The target is a YtkA-like domain-containing protein from Oceanospirillaceae.

Target sequence: MNVLKALILLFIVFSRVNAEGVTQSQLPVSERFYSDRLDLQVEIRAVEHFMAINQLQHWNVSLMRLDGTPIVIESLTFDGGMPAHRHGLPTTPKVVVAESGAEIRGIRFSMPGVWRLVLGIETKDTGVILQFETDLRYGQAPSFISAEFREL

Starting binder sequence: SDERERRRREARELLRDAQEFVADSEARYPSMPPAVRAVLLEEWLEQWRRDEEEVDDEEVRDQIRSLIRRLEALL

Here is the predicted structure of the unmutated complex.
Amino acid sequence: MNVLKALILLFIVFSRVNAEGVTQSQLPVSERFYSDRLDLQVEIRAVEHFMAINQLQHWNVSLMRLDGTPIVIESLTFDGGMPAHRHGLPTTPKVVVAESGAEIRGIRFSMPGVWRLVLGIETKDTGVILQFETDLRYGQAPSFISAEFREL
Amino acid sequence: SDERERRRREARELLRDAQEFVADSEARYPSMPPAVRAVLLEEWLEQWRRDEEEVDDEEVRDQIRSLIRRLEALL
């Protein structure tokens, strides 16, 4: 019983990430990532289309408990790239932190394929690392291969 | 001779890519929290070690190995 419930929760977390990547011809504007273990969720909302290829993007990042209670972000580190293609992001994004969350400005995904992205989020009490991999294709919603939370 | 020339060209291109990647990494990672750069660098190191193993040119392979050691120093 408890093992099956834990497996269902893990499947729901991965399925939710993958289900939010389900394609129509239009790209989504946001994605959410959940950790039951840490009682956390991260929402990433793009100003336009989330993870559009070769378009300059700006993200708003929010951290909350699973029940939706906001958690203040004190600092955020963001980076990533394409390991199989041996390059990072083609830009150097800038982070602006406010009481309501963090903004990451100047993000660009230069080509289709698998991108690995890492957010280091520090709060007053603790920190969390969100890492995810997504397979980007022109004209399609991102397809999430993996998502993982770790404590800082 | 044509195959050998192509392999040498590919090896030099890989070496140039490694040099640029390591220089960029040395500029980016020291300012990051250690746990974050460890997560990022572990996957980059795995990929560069695989690429190094496939290089036929021993001098180029030695130079890439030296660049990989510079990446490891960022952990």
């Amino acid at each position: 019983m408890n093992v099956l419930k834990a497996l269902i929760l893990l499947f729901i977390v991965f399925s939710r990430v993958n289900a939010e990547g389900v394609t129509q011809s239009q790209l989504p504007v946001s994605e959410r990532f959940y950790s039951d273990r840490l009682d956390l969720q991260v929402e990433i909302r793009a100003v336009e289309h989330f993870m559009a290829i070769n378009q300059l993007q700006h993200w708003n990042v929010s951290l909350m408990r699973l029940d939706g209670t906001p958690i203040v972000i004190e600092s955020l580190t963001f980076d990533g790239g394409m390991p199989a293609h041996r390059h990072g992001l083609p830009t150097t994004p800038k982070v602006v932190v406010a009481e309501s969350g963090a903004e990451i400005r100047g993000i660009r995904f230069s080509m289709p394929g698998v991108w690995r992205l890492v957010l280091g989020i520090e709060t007053k009490d603790t920190g969390v690392i969100l890492q995810f991999e997504t397979d980007l294709r022109y004209g399609q919603a991102p397809s999430f291969i993996s998502a993982e939370f770790r404590e800082l | 001779s044509d195959e050998r020339e192509r392999r040498r060209r590919e090896a030099r291109e890989l070496l140039r890519d490694a040099q640029e990647f390591v220089a960029d990494s040395e500029a980016r990672y020291p300012s990051m929290p250690p746990a974050v750069r460890a997560v990022l660098l572990e996957e980059w190191l795995e990929q560069w070690r695989r690429d190094e193993e496939e290089v036929d040119d021993e001098e180029v392979r030695d130079q890439i190995r030296s660049l990989i050691r510079r990446l490891e120093a960022l952990l």

All structures and binding outcomes here are computed predictions, not measurements.

With R to M at position 28, P to L at position 33 and Q to K at position 47, the binder is predicted to fall far short of the parent sequence, initially the starting design. No reliable binding mode emerges. R28 forms a salt bridge with target D79 and hydrogen bonds to the backbone of target L89 and T91, which methionine's side chain cannot supply, though the other edits may also contribute.

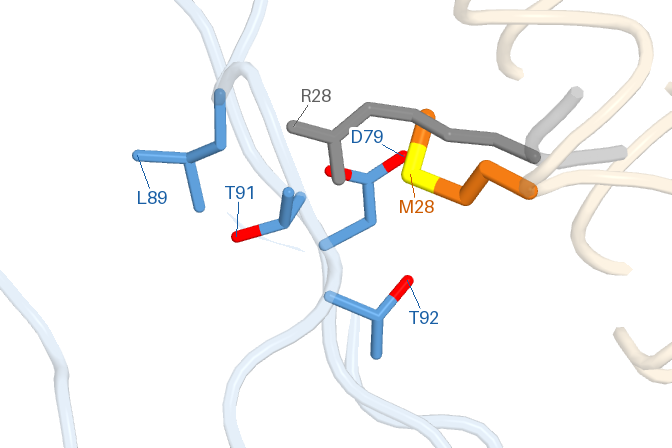
R to M at position 28 near target D79, L89 and T91, with the old side chain gray, the new one orange and target residues blue. Here and below, any dashes link polar atoms that lie close in one sampled model; a bond that most other predictions lack is treated as absent in the text.

According to the prediction, the mutant with L to W at position 14 and W to Q at position 44 binds worse than the parent sequence. W14 keeps leucine's contact with target R86. The likelier cost is at 44, where tryptophan covers target G81, M82, P83, R86 and H87, while the smaller, polar glutamine only grazes part of that patch.

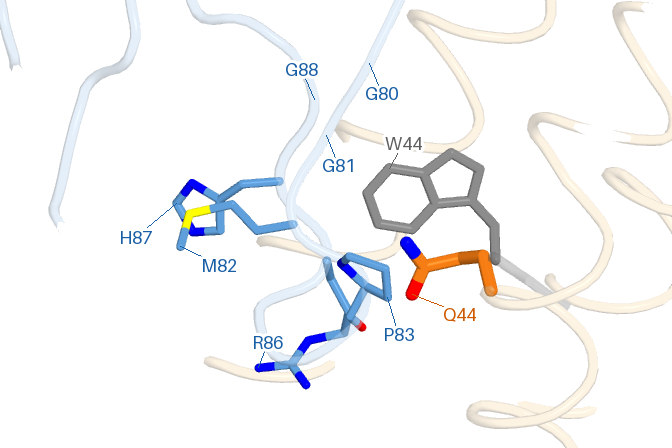
W to Q at position 44 near target M82, P83, R86 and H87.

The predicted outcome of L to I at position 14, D to N at position 17 and F to V at position 21 is a more stable complex. I14 stays against target R86, N17 joins it, and V21 meets target H87 where phenylalanine met R86. The first helix may fit this region better, although no single edit can be credited. This mutant becomes the parent sequence.

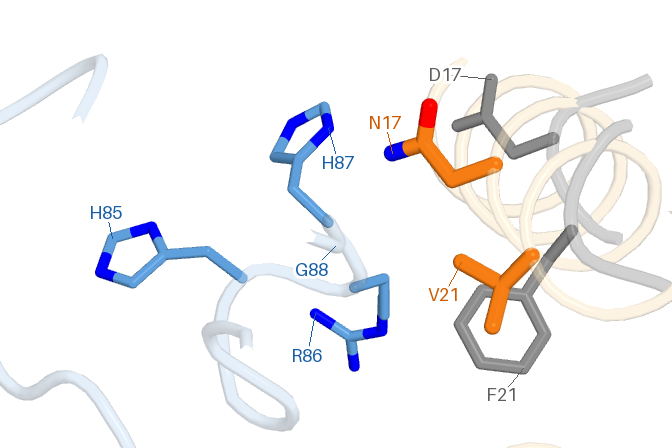
F to V at position 21 and D to N at position 17 near target R86 and H87.

As long as N to S at position 17, A to V at position 35 and L to P at position 40 are included, the binder is expected to badly underperform the parent sequence. S17 hydrogen bonds to the backbone of target R86 and V35 meets target I129, but P40 loses leucine's contacts with target D79 and V118, and the binder shifts. Proline probably disturbs the second helix.

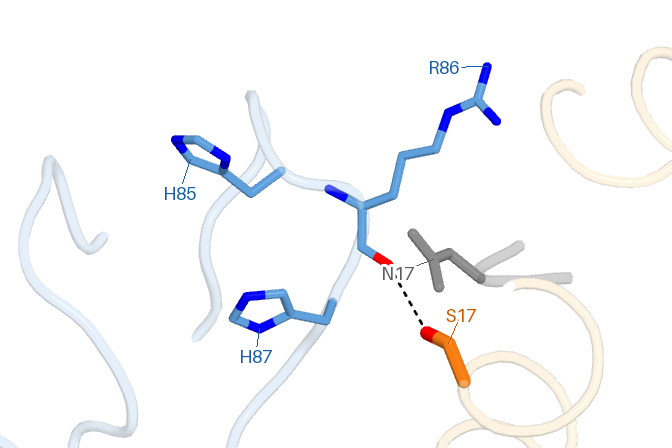
N to S at position 17 near target H85, R86 and H87.

The mutant with V to K at position 21, Y to K at position 29 and L to Y at position 40 is predicted to bind far worse. K21 trades target H87 for a salt bridge with target D79, and K29 loses a marginal contact. Y40 keeps leucine's partners and adds a hydrogen bond to the backbone of target G80. Binder M32 and V36 leave target T77, however, suggesting that the new side chains displace their neighbors.

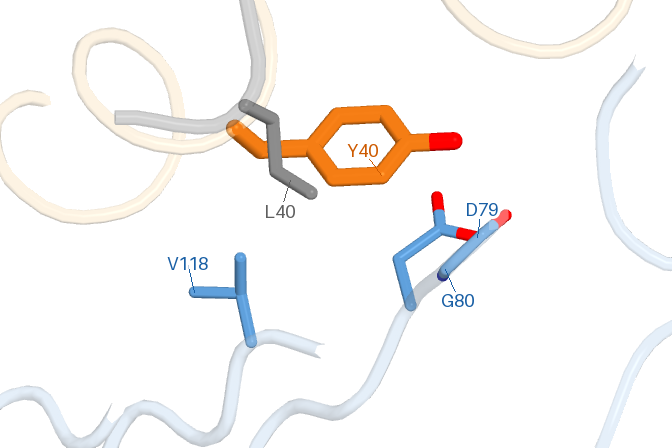
L to Y at position 40 near target D79, G80 and V118.

Combining L to R at position 40 with W to H at position 44 greatly destabilizes the modelled complex, leaving no dependable placement. A charge replaces the leucine beside target V118, and a smaller ring replaces the tryptophan on target P83 and R86 to G88. Both plausibly erode nonpolar contact.

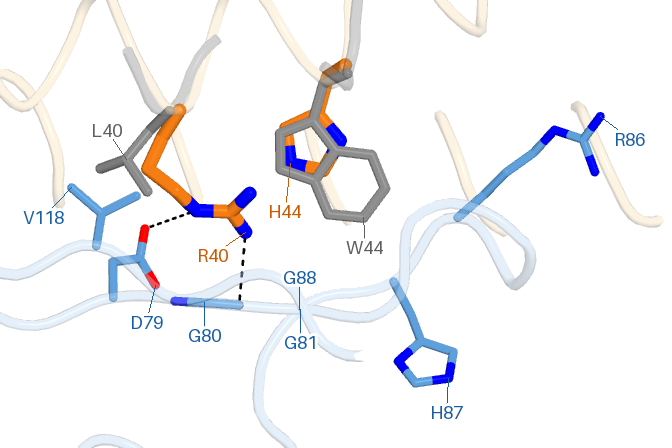
L to R at position 40 and W to H at position 44 near target D79, R86, H87 and V118.

With A to S at position 18 and A to K at position 35, the binder is expected to outbind the parent sequence. S18 comes just within reach of target R86. K35 rests against target L152, which alanine only brushes, so its long aliphatic stem may extend the interface. Both edits are carried forward.

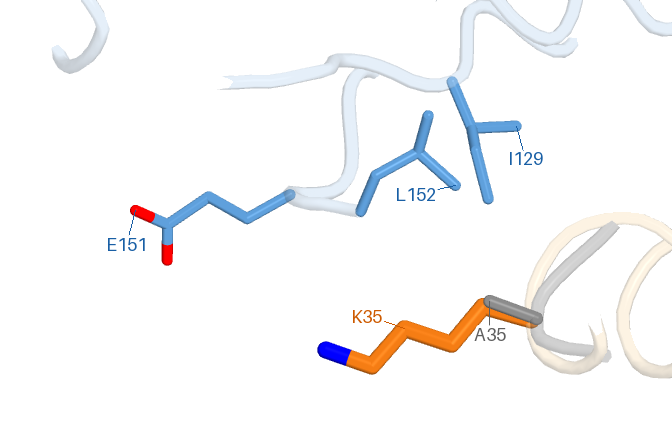
A to K at position 35 near target I129 and L152.

The mutant with S to N at position 18, K to R at position 35, L to F at position 40 and Q to R at position 47 has far worse predicted binding. N18 remains marginal, R35 adds a hydrogen bond to the backbone of target L152, and F40 adds contact with target G80. R47, however, brings positive charge near target R86, and binder V39 and E42 lose target R150. Repulsion and excess bulk could both contribute.

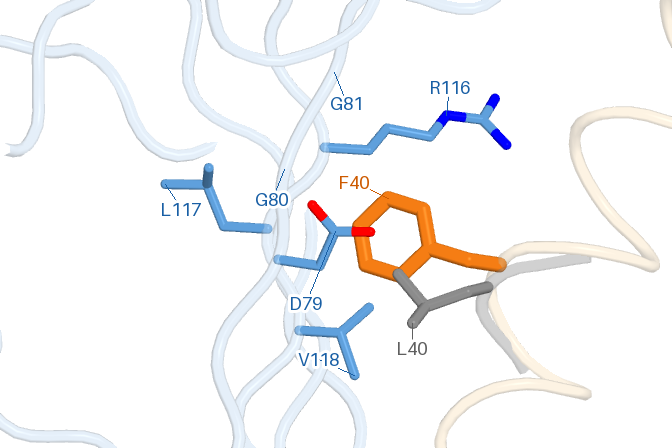
L to F at position 40 near target D79, G80 and V118.

The computed outcome of R to K at position 28 and D to Q at position 51 is a less stable complex. Lysine preserves the salt bridge with target D79, but neutral Q51 gives up the one with target R86, and binder E43 loses its own with target R116. These lost charge pairs are a plausible cause.

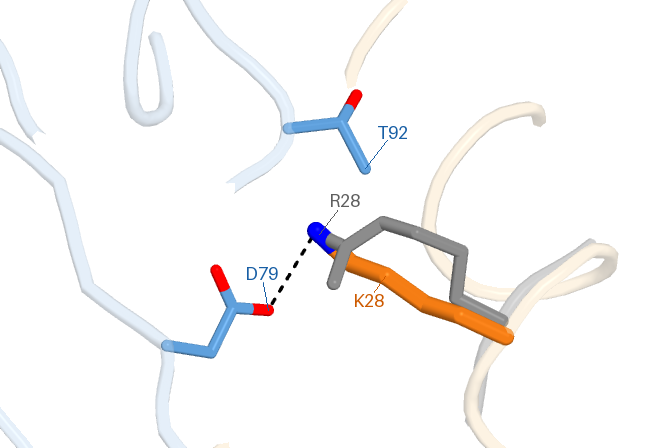
R to K at position 28 near target D79 and T92.

With N to D at position 17, S to K at position 18 and M to K at position 32, the binder is predicted to trail the parent sequence by a wide margin. No trustworthy complex is obtained, so the cause is uncertain. K18 could repel target R86, and K32 puts a charge where methionine lies against target T77.

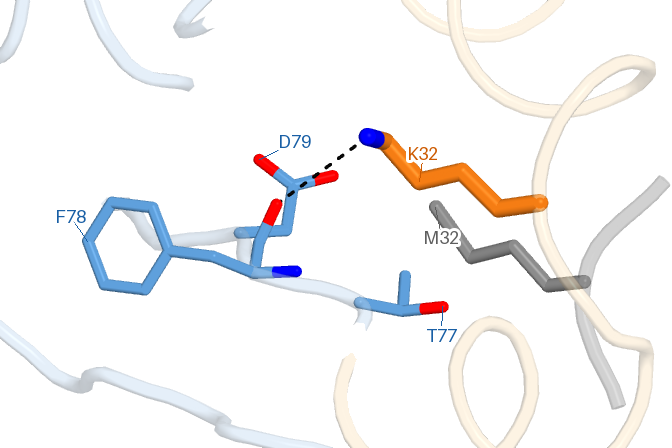
M to K at position 32 near target T77 and D79.

According to the prediction, the mutant with K to W at position 35, E to N at position 43 and Q to W at position 47 binds about as well as the parent sequence. W35 spreads from target L152 onto G120 and G127 to I129, and W47 adds target A84. N43 swaps a salt bridge with target R116 for hydrogen bonds to it and target Q131. Lost contacts at binder V39 and W44 may offset the gains, and the edits are not kept.

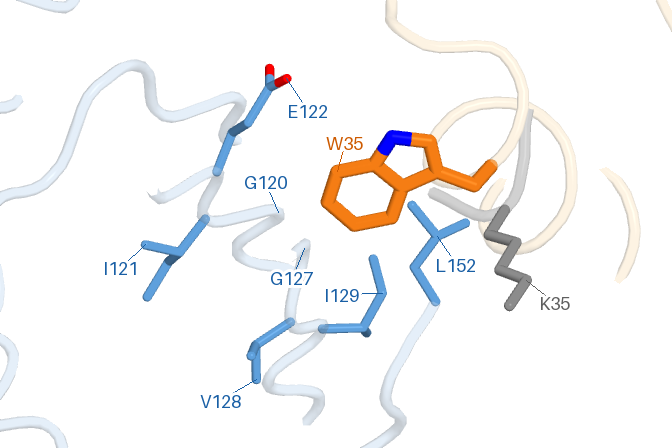
K to W at position 35 near target G120, I129 and L152.

Together, N to Q at position 17, Y to S at position 29, V to L at position 39 and E to F at position 42 destabilize the predicted complex. Q17 still meets target R86, but S29 loses a hydrogen bond to target D79, L39 loses target V118 and Q131, and F42 forfeits the salt bridge with target R150. Any of these losses could matter.

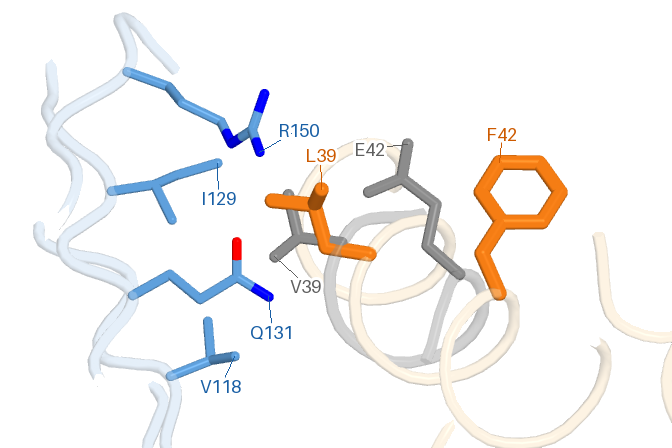
V to L at position 39 and E to F at position 42 near target V118, Q131 and R150.

As long as I to Q at position 14 and L to H at position 40 are included, the binder is expected to lag far behind the parent sequence. Both residues keep their partners, while binder V36 loses target T77 and binder Q47 loses target P83. These changes hardly explain so large a drop, but polar side chains may suit these sites less well than aliphatic ones.

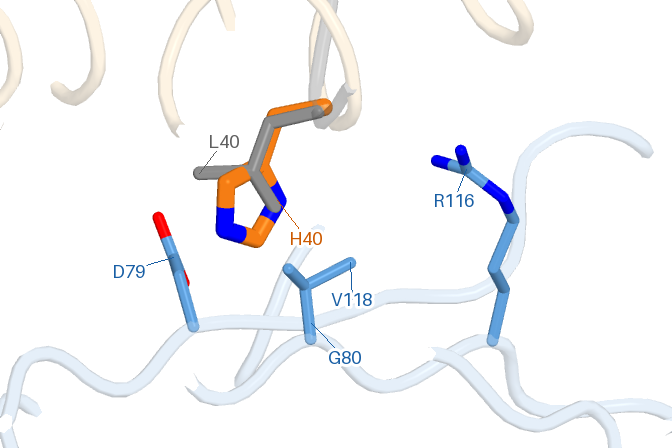
L to H at position 40 near target D79 and V118.

The mutant with N to D at position 17 and Q to I at position 47 is predicted to bind worse. D17 touches target R86, as asparagine does, without forming a salt bridge. I47 keeps target P83 but loses R86, and binder Y29 loses its hydrogen bond to target D79. With new contacts appearing elsewhere, the cause is unclear.

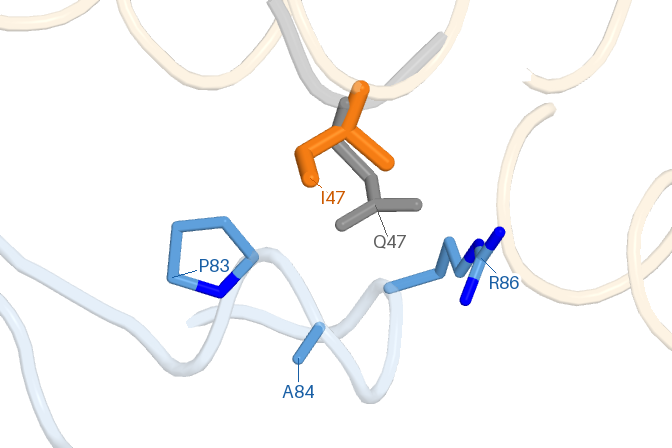
Q to I at position 47 near target P83 and R86.

The modelled outcome of W to L at position 44 and Q to H at position 47 is a much less stable complex. L44 holds none of tryptophan's contacts, H47 only skims target P83, and the binder shifts. Hydrophobicity alone seems insufficient at 44, where a broad ring is probably needed.

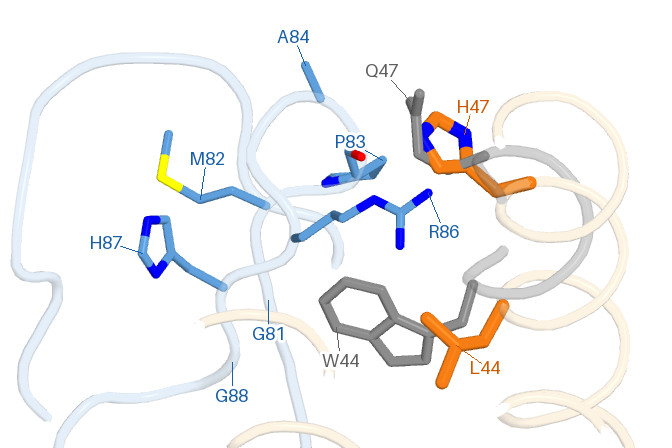
W to L at position 44 and Q to H at position 47 near target M82, P83, R86 and H87.

With V to E at position 36 and Q to R at position 47, the binder is predicted to fare far worse than the parent sequence, with no convincing binding mode. Glutamate puts a charge where valine nestles against target T77 and I129, and arginine may again repel target R86.

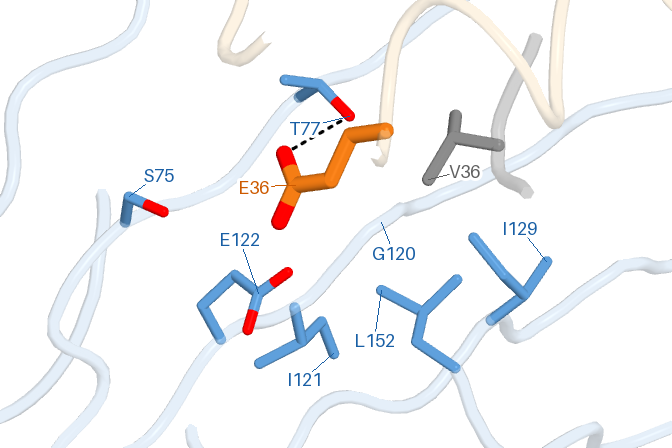
V to E at position 36 near target T77 and I129.

According to the prediction, the mutant with S to M at position 1, D to T at position 2, W to F at position 48 and R to K at position 50 binds better than the parent sequence. Positions 1, 2 and 50 have no lasting target contact, and F48, like tryptophan, only grazes target R86. Binder V21 gains R86 and binder M32 gains target D79, so the effect may be indirect. The edits are kept.

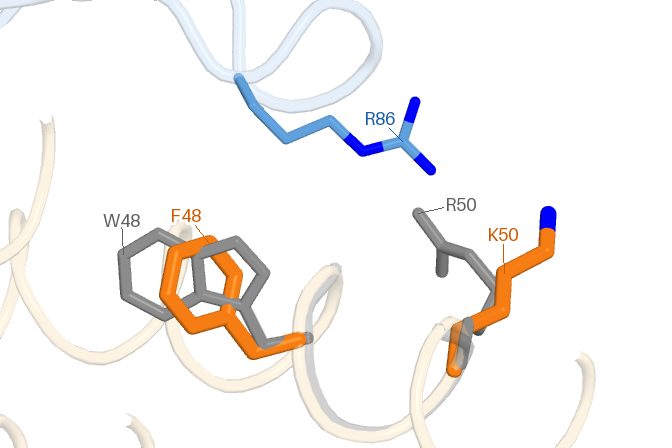
W to F at position 48 and R to K at position 50 near target R86.

This mutant is the best design overall, with a confidently modelled interface and far better predicted binding than the start.

Final binder sequence: MTERERRRREAREILRNSQEVVADSEARYPSMPPKVRAVLLEEWLEQFRKDEEEVDDEEVRDQIRSLIRRLEALL

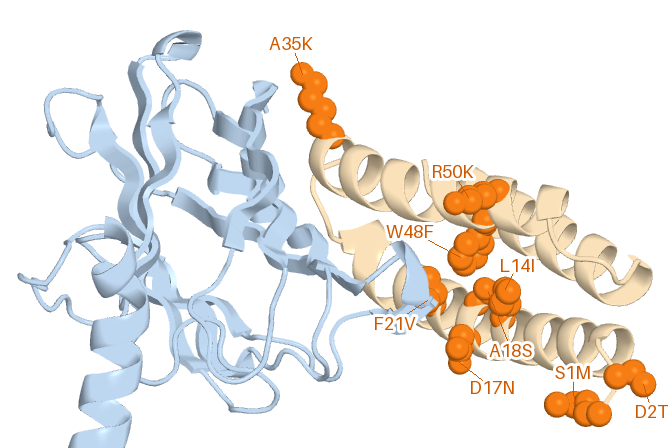
The final complex, with the target pale blue, the binder pale orange and side chains that differ from the start as orange spheres.

The predictions favor a nonpolar core on the binder's second helix: tryptophan at 44 over target M82, P83 and R86 to G88, leucine at 40 against target D79 and V118, and valines at 36 and 39 around target I129. M32 covers target T77, and a long side chain at 35 reaches target L152. On the first helix, compact, neutral I14, N17 and V21 line target R86 and H87. Around this core, the favored designs pair binder R28 with target D79, binder E42 with target R150 and binder D51 with target R86.

Every mutant replacing binder L40 or W44 has worse predicted binding, though each carries other edits too. With that caveat, the predictions argue against proline, aromatic rings or charge at 40, smaller residues at 44, charge at 32 or 36, and positive charge at 47 beside target R86.